# Designing a minibinder against an archaeal ACT domain protein

The target was an ACT domain-containing protein from unclassified Candidatus Bathyarchaeota, possibly just one domain of it.

Target sequence: MSEKARQPPTITEVVSVGDKYEIRLPESVCKAFEMTPGTRLLLTADPAVGEIVMNVAARPESLLAEARMVIDNHPGAMAKITGKIAEENVNIVMFLLPASAKETISGTMLLDLSKSKKTLRDIEKTISGLDVVKNITTKLL

Starting binder sequence: MKIRVRETPGRILFRFESDSGEVVYIIIEYELDEESIELAQQKKEEIIQAVVEDFEPALDDYLKSLKEN

The predicted pose of the binder on its target:
């Protein structure tokens, strides 16, 4: 039992950018992260630091949606929004927000609807009904 | 809950991970003019603390709600 407690090895590979800016992920990486065709990656790239980071965001069958919303910028607004989303069995993958002192702010969520029994339109209506949400627009990705 | 913070000149990325492995990213993005970036850098630790204090309880409740459903 103790002799089998080892961590997965770190993978180091050189990957070249090809035609149309495509890259081919090494098989070793895809196996280690259980990636299959259609797996969704969240890519965060920062030219100022020279870093590109990828995280597995969703399985190929996942229903991902982008939600852009204008929301109140006060304590408790986030709890109301996230609490309502949890009631719908929706996973929040990412929430992007501006650093702002304005009374309302525009934010973007990436949502995984795969476990929800409701449509994106139903979820949009539910979130739109919160008093802290002034506007919401969604689209499937 | 594990919280990891990654900073770049224009963004602060927070990775919130539940004990069961669910992950939520919170990304705070600054306006890209020099004044906004300079001010954010001067108040970076205050911004991080405020985001953690605001988001950790909400996300903890959210993640617990997912387990019960």
């Amino acid at each position: 039992m103790s002799e089998k407690a080892r961590q997965p090895p770190t993978i180091t590979e050189v990957v070249s950018v090809g035609d149309k800016y495509e890259i081919r992920l090494p098989e070793s990486v895809c196996k280690a992260f259980e990636m299959t065709p259609g797996t969704r990656l969240l890519l965060t790239a920062d030219p100022a630091v020279g870093e590109i980071v990828m995280n597995v965001a969703a399985r190929p069958e996942s229903l991902l949606a982008e939600a852009r919303m204008v929301i109140d910028n006060h304590p408790g607004a986030m709890a109301k929004i996230t609490g309502k989303i949890a009631e719908e069995n929706v996973n929040i993958v990412m929430f992007l927000l501006p650093a702002s002192a304005k009374e309302t702010i525009s934010g973007t969520m990436l949502l995984d609807l795969s476990k929800s029994k409701k449509t994106l339109r139903d979820i949009e209506k539910t979130i739109s009904g919160l008093d802290v949400v002034k506007n919401i627009t969604t689209k499937l990705l | 809950m594990k919280i990891r913070v990654r900073e770049t000149p224009g963004r602060i990325l927070f990775r919130f991970e539940s004990d069961s492995g669910e992950v939520v990213y919170i990304i705070i993005e600054y306006e890209l003019d020099e004044e906004s970036i300079e001010l954010a850098q001067q108040k970076k630790e205050e911004i991080i603390q405020a985001v953690v204090e605001d988001f950790e309880p909400a996300l903890d409740d959210y993640l617990k709600s997912l387990k019960e459903n």

All structures and binding outcomes described here were computed by a structure prediction model rather than measured.

## The strand edge and its surroundings

The first variant was Ile27Met + Tyr62Met. Ile27, on the binder's third strand, packed against target Met94 and Leu96 and paired through its backbone with target Phe95 and Leu97. Tyr62, on the binder helix, touched target Ala86, Asn91 and Ile92 and hydrogen-bonded to the backbone of Val90 and Ile92. The pair was predicted to be tolerated, without gain, and was not kept. Met27 preserved the isoleucine's contacts. Met62 lost the hydrogen bonds but still covered target Ala86 and Ile92, and new packing by binder Leu32 and Leu66 may have compensated.

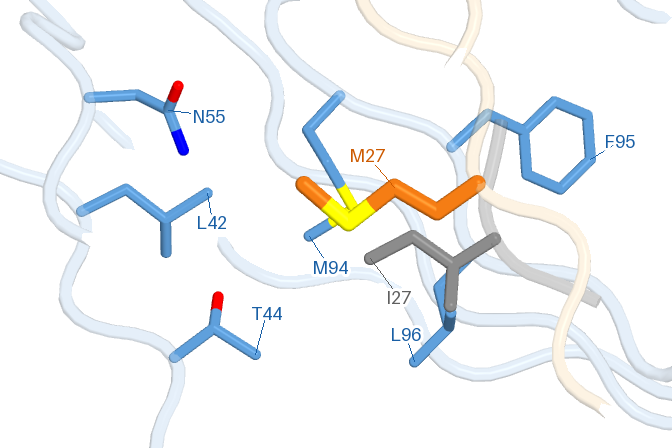
Ile27Met near target Met94, Phe95 and Leu96, with the old side chain in gray, the new one in orange and target residues in blue. Only one of the repeated predictions is pictured each time, with dashes for its possible hydrogen bonds; a bond that most other predictions lack is treated as absent in the text.

Thr8Pro + Ile28Val altered a first-strand threonine that hydrogen-bonded to target Asp46 and touched Val49, and a third-strand isoleucine resting on target Leu97 and Ala99. It scored below the starting design. The model could not place the binder reliably. Proline lacks a hydroxyl and valine has less reach, so either could have been responsible.

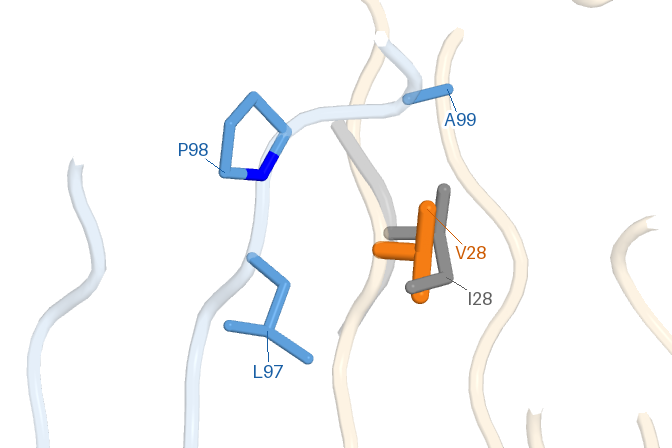
Ile28Val beside target Leu97, Pro98 and Ala99.

In Arg11Tyr + Val24Ile, the second-strand arginine had only grazed target Thr44 and Leu96, while the third-strand valine sat on target Ile92. Predicted binding was essentially unchanged. Tyr11 lay against target Thr44 and Asp46, the backbone of binder Gly10 bonded to that aspartate, and Ile24 kept the valine's partner. The extra contacts apparently added little.

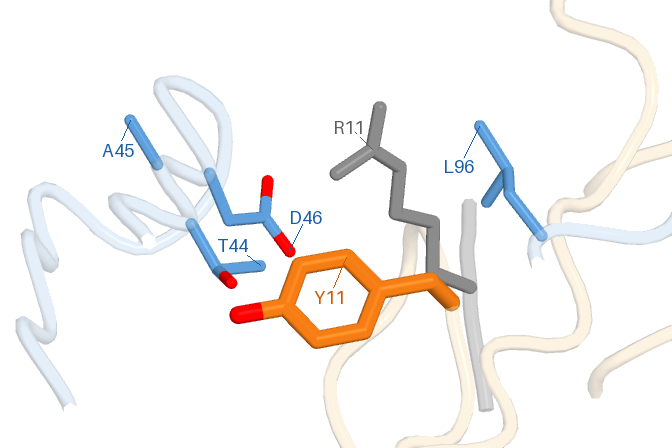
Arg11Tyr with target Thr44, Asp46 and Leu96.

Ile26Met + Leu66Ile changed two marginal residues, Ile26 brushing target Phe95 and the helical Leu66 brushing target Val90 and Asn91. This variant scored level with the start. Both replacements stayed marginal, and small packing gains near target Pro75 and Met78 came with the loss of binder Tyr62's bond to target Val90.

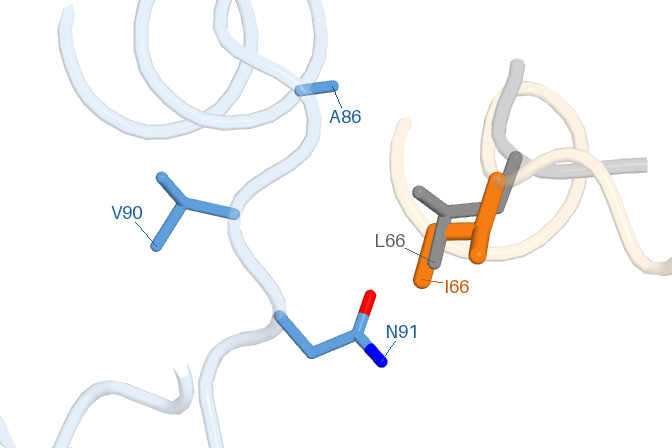
Leu66Ile near target Ala86, Val90 and Asn91.

Ile27Thr + Tyr62Phe returned to the isoleucine over target Met94 and Leu96 and the tyrosine bonded to the target backbone. It was predicted to diminish binding, and no dependable binding arrangement emerged. Threonine put a polar group on a greasy patch and phenylalanine removed the tyrosine's hydroxyl, but their effects could not be separated.

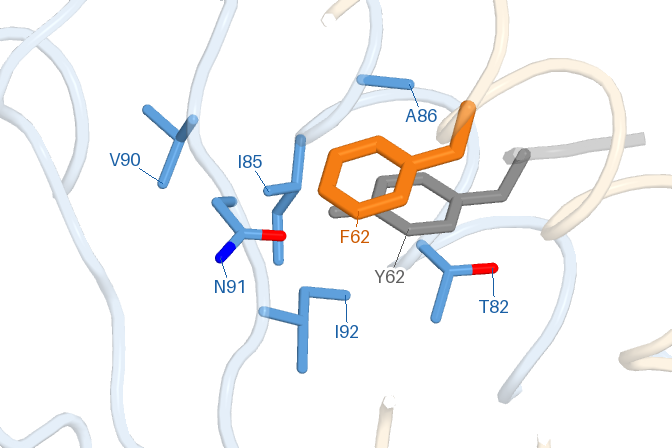
Tyr62Phe among target Ala86, Val90, Asn91 and Ile92.

Pro9Gly + Ile27Met combined the methionine with a change to a loop proline that leaned on target Val49. The computed effect was neutral. Gly9 made only glancing contact with target Asp46 and Val49, suggesting that the proline's packing mattered little. Met27 again did the isoleucine's job.

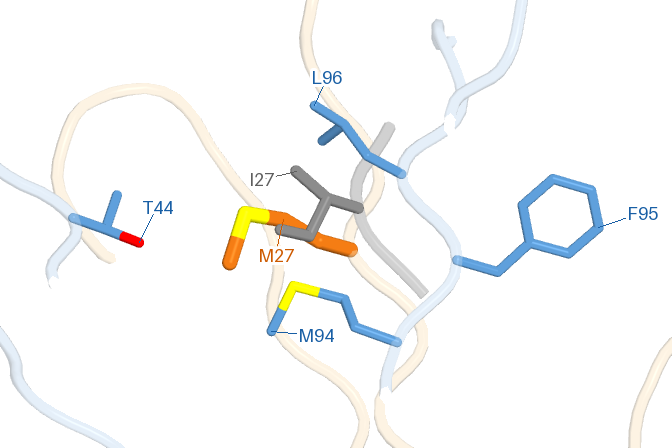
Ile27Met with target Thr44, Met94, Phe95 and Leu96.

Leu13Val + Glu29Ala involved a second-strand leucine with no lasting target contact and a third-strand glutamate that packed on target Leu96 and paired with Leu97 and Ala99. Both changes together were predicted to be tolerated, so the start remained the best design so far. Val13 stayed off the target. Ala29 lost the packing but kept the backbone hydrogen bonds, probably the main contribution of that position.

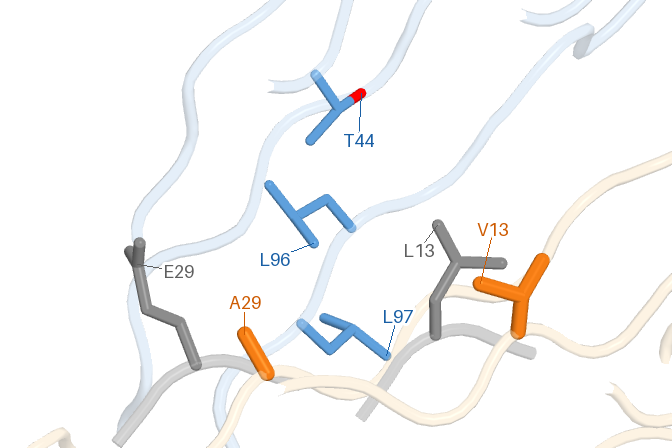
Glu29Ala and Leu13Val, shown with target Thr44, Leu96 and Leu97.

## The helix face and the adjoining strand

Val5Ile + Ser65Ile replaced a first-strand valine that had no steady partner on the target and a serine, late in the binder helix, that scarcely reached target Ala86. The variant was predicted to boost binding greatly and became the best design so far. Ile65 spread across Gly83, Ala86 and Glu87 of the target helix, and binder Leu66 settled onto target Ala86 and Asn89, although Tyr62 lost its bond to target Val90. Glycine and alanine leave a shallow surface that a larger hydrophobic side chain can cover. That made Ile65 the likelier cause, though Ile5, still off the target, could have helped the fold.

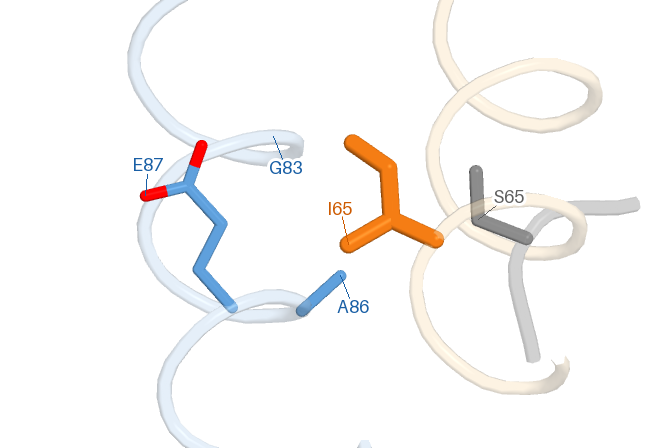
Ser65Ile against target Gly83, Ala86 and Glu87.

Built on that design, Glu22Ala + Ile65Pro changed a glutamate in faint contact with target Asn91 and the isoleucine on the target helix. It was computed to be strongly unfavorable. Neither new residue held on to the target, the binder shifted, and its Asp54 and Phe55 left target Met78. Proline probably disrupted the helix as well as removing the isoleucine's packing.

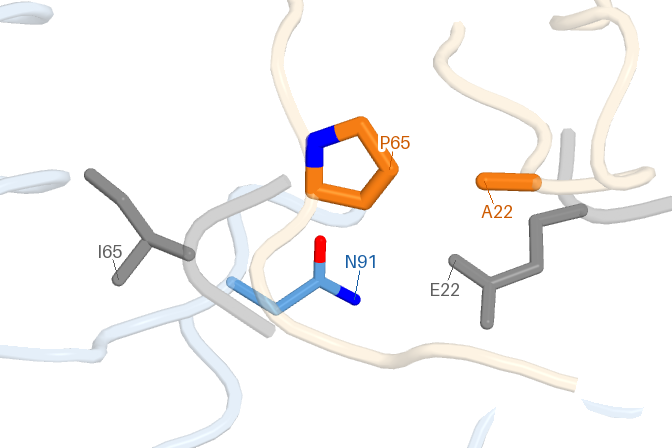
Ile65Pro and Glu22Ala with target Asn91, the old binder laid onto the new pose.

Asp54Gln + Phe55Leu altered helix neighbors that both touched target Met78, with the phenylalanine also reaching target Phe95 and Leu97. It scored below the best design so far. Gln54 moved to target Pro75, and Leu55 retained only Met78. Leucine was plausibly too small to bridge the target's helix and strand, though losing the charge at 54 may also have mattered.

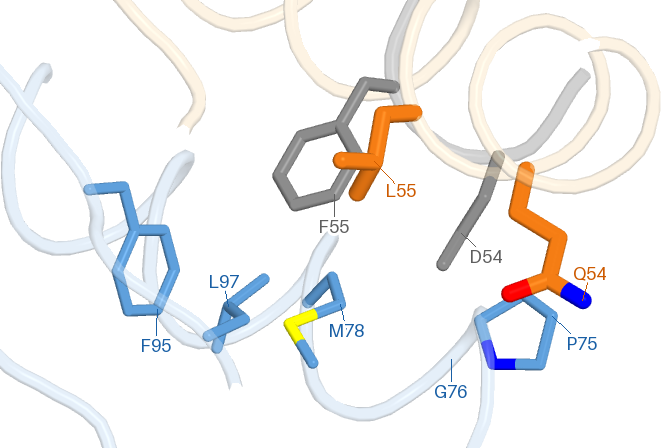
Phe55Leu and Asp54Gln near target Pro75, Met78, Phe95 and Leu97.

Glu22Pro + Ile27Met changed two third-strand residues, the glutamate at the fringe of target Asn91 and the isoleucine on target Met94 and Leu96. The pair was predicted to be severely damaging, leaving the binder's position uncertain. Because Met27 had twice been tolerated, suspicion fell on Pro22, which may have distorted the strand that pairs with the target.

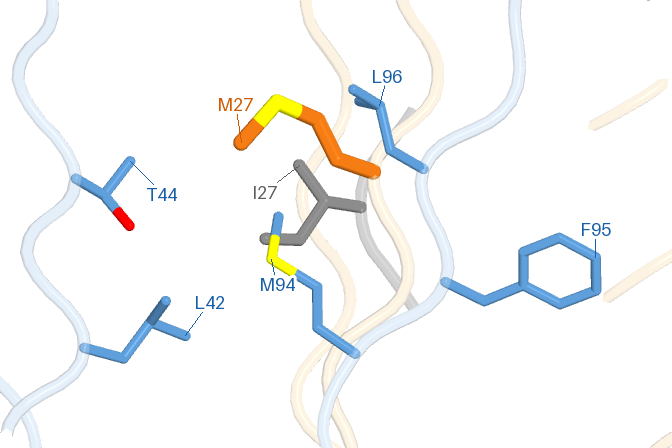
Ile27Met beside target Leu42, Met94, Phe95 and Leu96.

Next came Ser36Gly + Tyr62Phe. The loop serine made no regular target contact, while Tyr62 now packed on target Thr82, Ala86 and Ile92 and bonded to the Ile92 backbone. This variant scored far below the best design so far. The binder moved, Phe62 disengaged, and binder Phe55 lost target Phe95; a new salt bridge from binder Arg11 to target Asp46 did not make up for it. The missing hydroxyl or a looser loop could have allowed the slip.

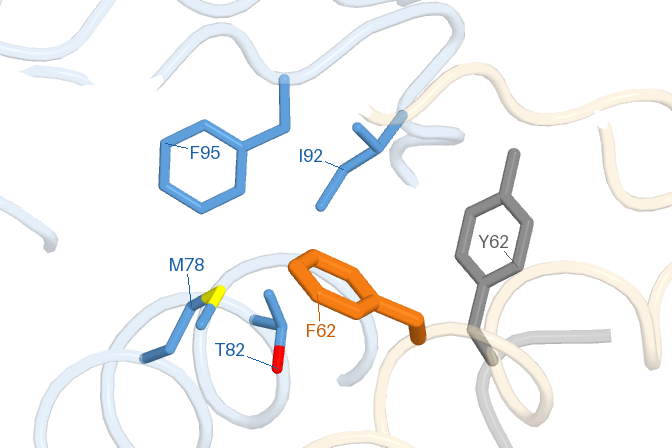
Tyr62Phe with target Met78, Thr82, Ile92 and Phe95, the old binder laid onto the new pose.

Glu29Thr + Tyr62Phe changed the same tyrosine along with the glutamate lying on target Leu96. It was predicted to diminish binding sharply. Thr29 kept all the glutamate's contacts and Phe62 remained well packed, but the bond to target Ile92 was gone and binder Ile65 lost target Gly83. This pointed toward the hydroxyl, perhaps because a rigid ring without it shields a backbone polar group while offering no partner.

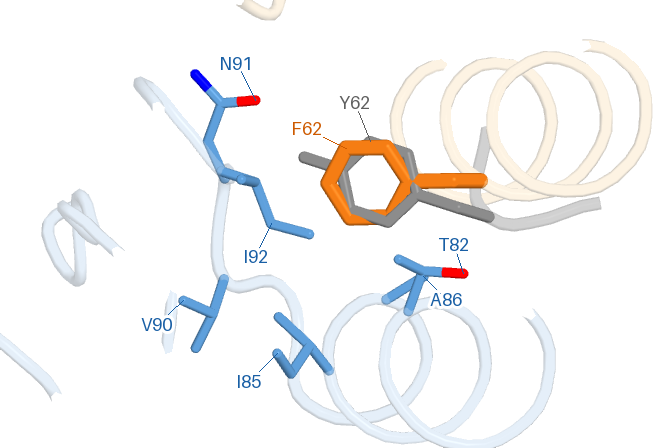
Tyr62Phe against target Thr82, Ala86, Asn91 and Ile92.

## The ends of the target helix and the sheet surface

In Arg11Met + Asp54Glu, the arginine had packed on and hydrogen-bonded to target Thr44, and the aspartate had touched target Met78. The variant was computed to be favorable and took over as the best design so far. Met11 kept the packing without the bond. Glu54, one carbon longer than aspartate, reached the backbone of target Gly76 and Met78. Free amide groups at the start of a helix suit a carboxylate, which offered a likely explanation, although Met11 may have contributed.

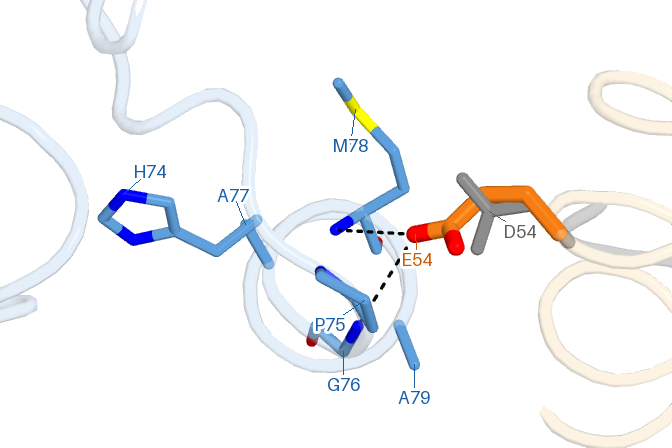
Asp54Glu near target Gly76, Ala77, Met78 and Ala79.

Tyr62Leu + Asn69Gln changed the tyrosine bonded to target Ile92 and the binder's terminal asparagine, which bonded to target Asn89 and the Ala86 backbone. It scored far below the updated design. Leu62 touched only target Ala86 and Ile92, and Gln69 kept Asn89 but lost the backbone bond. Binder Ile65 and Leu66 also gave up packing on the target helix, so this whole end appeared to have loosened.

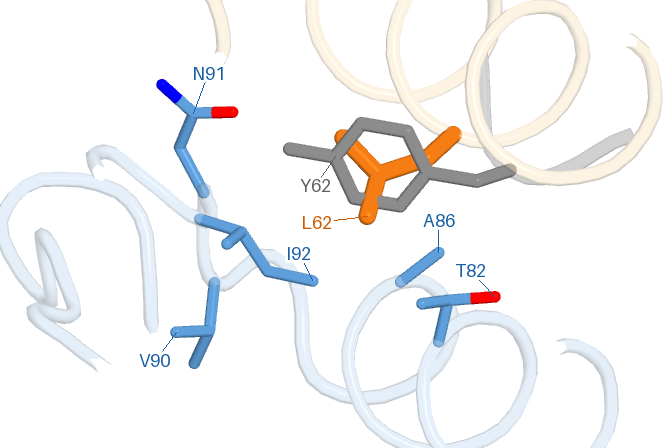
Tyr62Leu with target Thr82, Ala86 and Ile92.

Ile27Lys + Phe55Thr replaced the isoleucine on target Met94 and Leu96 and the phenylalanine spanning target Met78, Phe95 and Leu97. The computed effect was highly unfavorable. Lys27 kept the strand pairing and Leu96 but lost Met94, while Thr55 reached only Met78. Polar side chains presumably served both hydrophobic patches poorly.

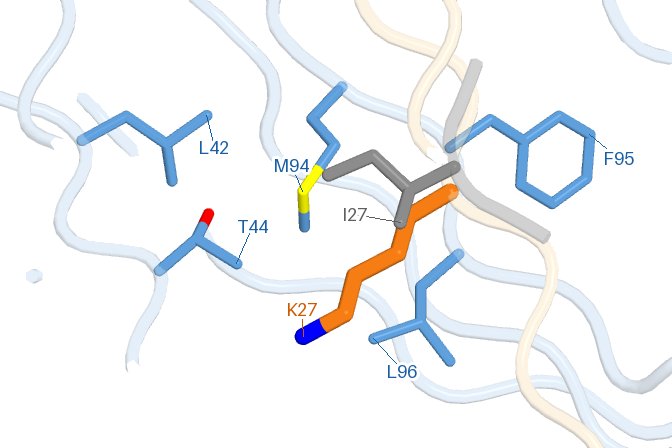
Ile27Lys near target Met94, Phe95 and Leu96.

Thr8Ser + Leu39Ala altered a threonine that by now only skimmed target Asp46 and Glu51, and a helix leucine with no stable target contact. It was predicted to be advantageous and became the best design so far. Ser8 hydrogen-bonded to target Glu51, perhaps because its hydroxyl turned more freely without the methyl group. Ala39 stayed off the target, but binder Ile47 replaced Tyr30 on target Ala99, so some repacking may also have helped.

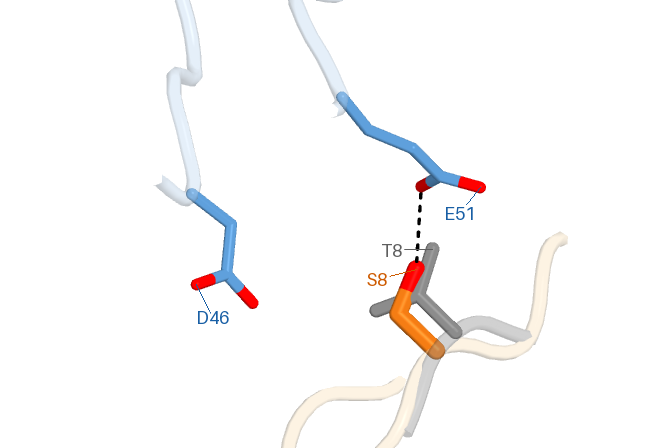
Thr8Ser with target Asp46 and Glu51.

Tyr30Ile + Tyr62Phe changed one tyrosine in slight contact with target Ala99 and another that packed on target Thr82, Ala86 and Ile92 and bonded to the Ile92 backbone. The variant was predicted to be very damaging. Ile30 remained peripheral, and binder Ser8 switched from target Glu51 to Asp46. Phe62 added packing on target Ile85 and Asn91, yet this apparently could not replace the hydrogen bond.

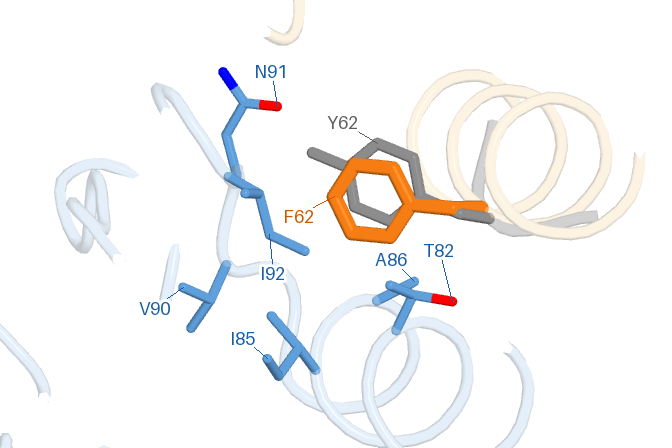
Tyr62Phe among target Thr82, Ile85, Ala86, Asn91 and Ile92.

## What the target wants from a binder

The best design overall carried Val5Ile + Thr8Ser + Arg11Met + Leu39Ala + Asp54Glu + Ser65Ile. It scored far above the start, and its interface was predicted with confidence.

Final binder sequence: MKIRIRESPGMILFRFESDSGEVVYIIIEYELDEESIEAAQQKKEEIIQAVVEEFEPALDDYLKILKEN

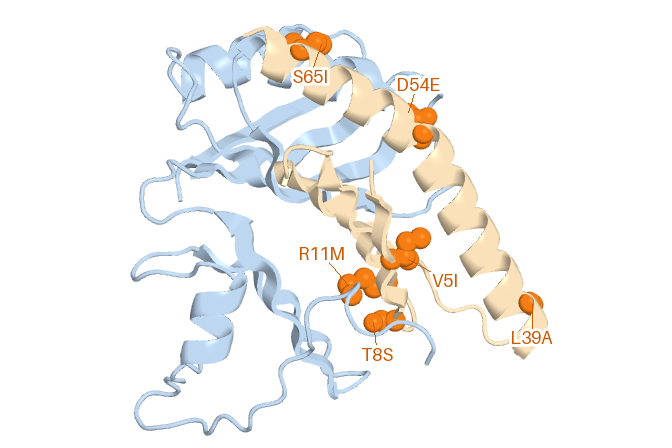
The final complex, with the target in pale blue, the binder in pale orange and side chains that differ from the start as orange spheres.

The predictions favored a binder strand whose residues 25, 27 and 29 paired with the target backbone from Val93 to Ala99. Position 27 suited isoleucine or methionine over target Met94 and Leu96, whereas position 29 accepted alanine.

On the binder helix, they favored phenylalanine at 55 to bridge target Met78, Phe95 and Leu97, and isoleucine at 65 to cover target Gly83, Ala86 and Glu87. Tyrosine was preferred at 62, where it both packed and bonded to the target Ile92 backbone. Every variant with phenylalanine or leucine there fared worse, although methionine was tolerated in the starting design, so the hydroxyl was not an absolute requirement.

At the edges, the favored design had serine at 8 for target Glu51, asparagine at 69 for target Ala86 and Asn89, and glutamate at 54, though the final model showed only its packing on target Met78.

The predictions argued against proline at binder positions 8, 22 and 65, polar residues at 27, and smaller side chains at 55. Since every variant carried two changes, these preferences for individual positions remained inferences.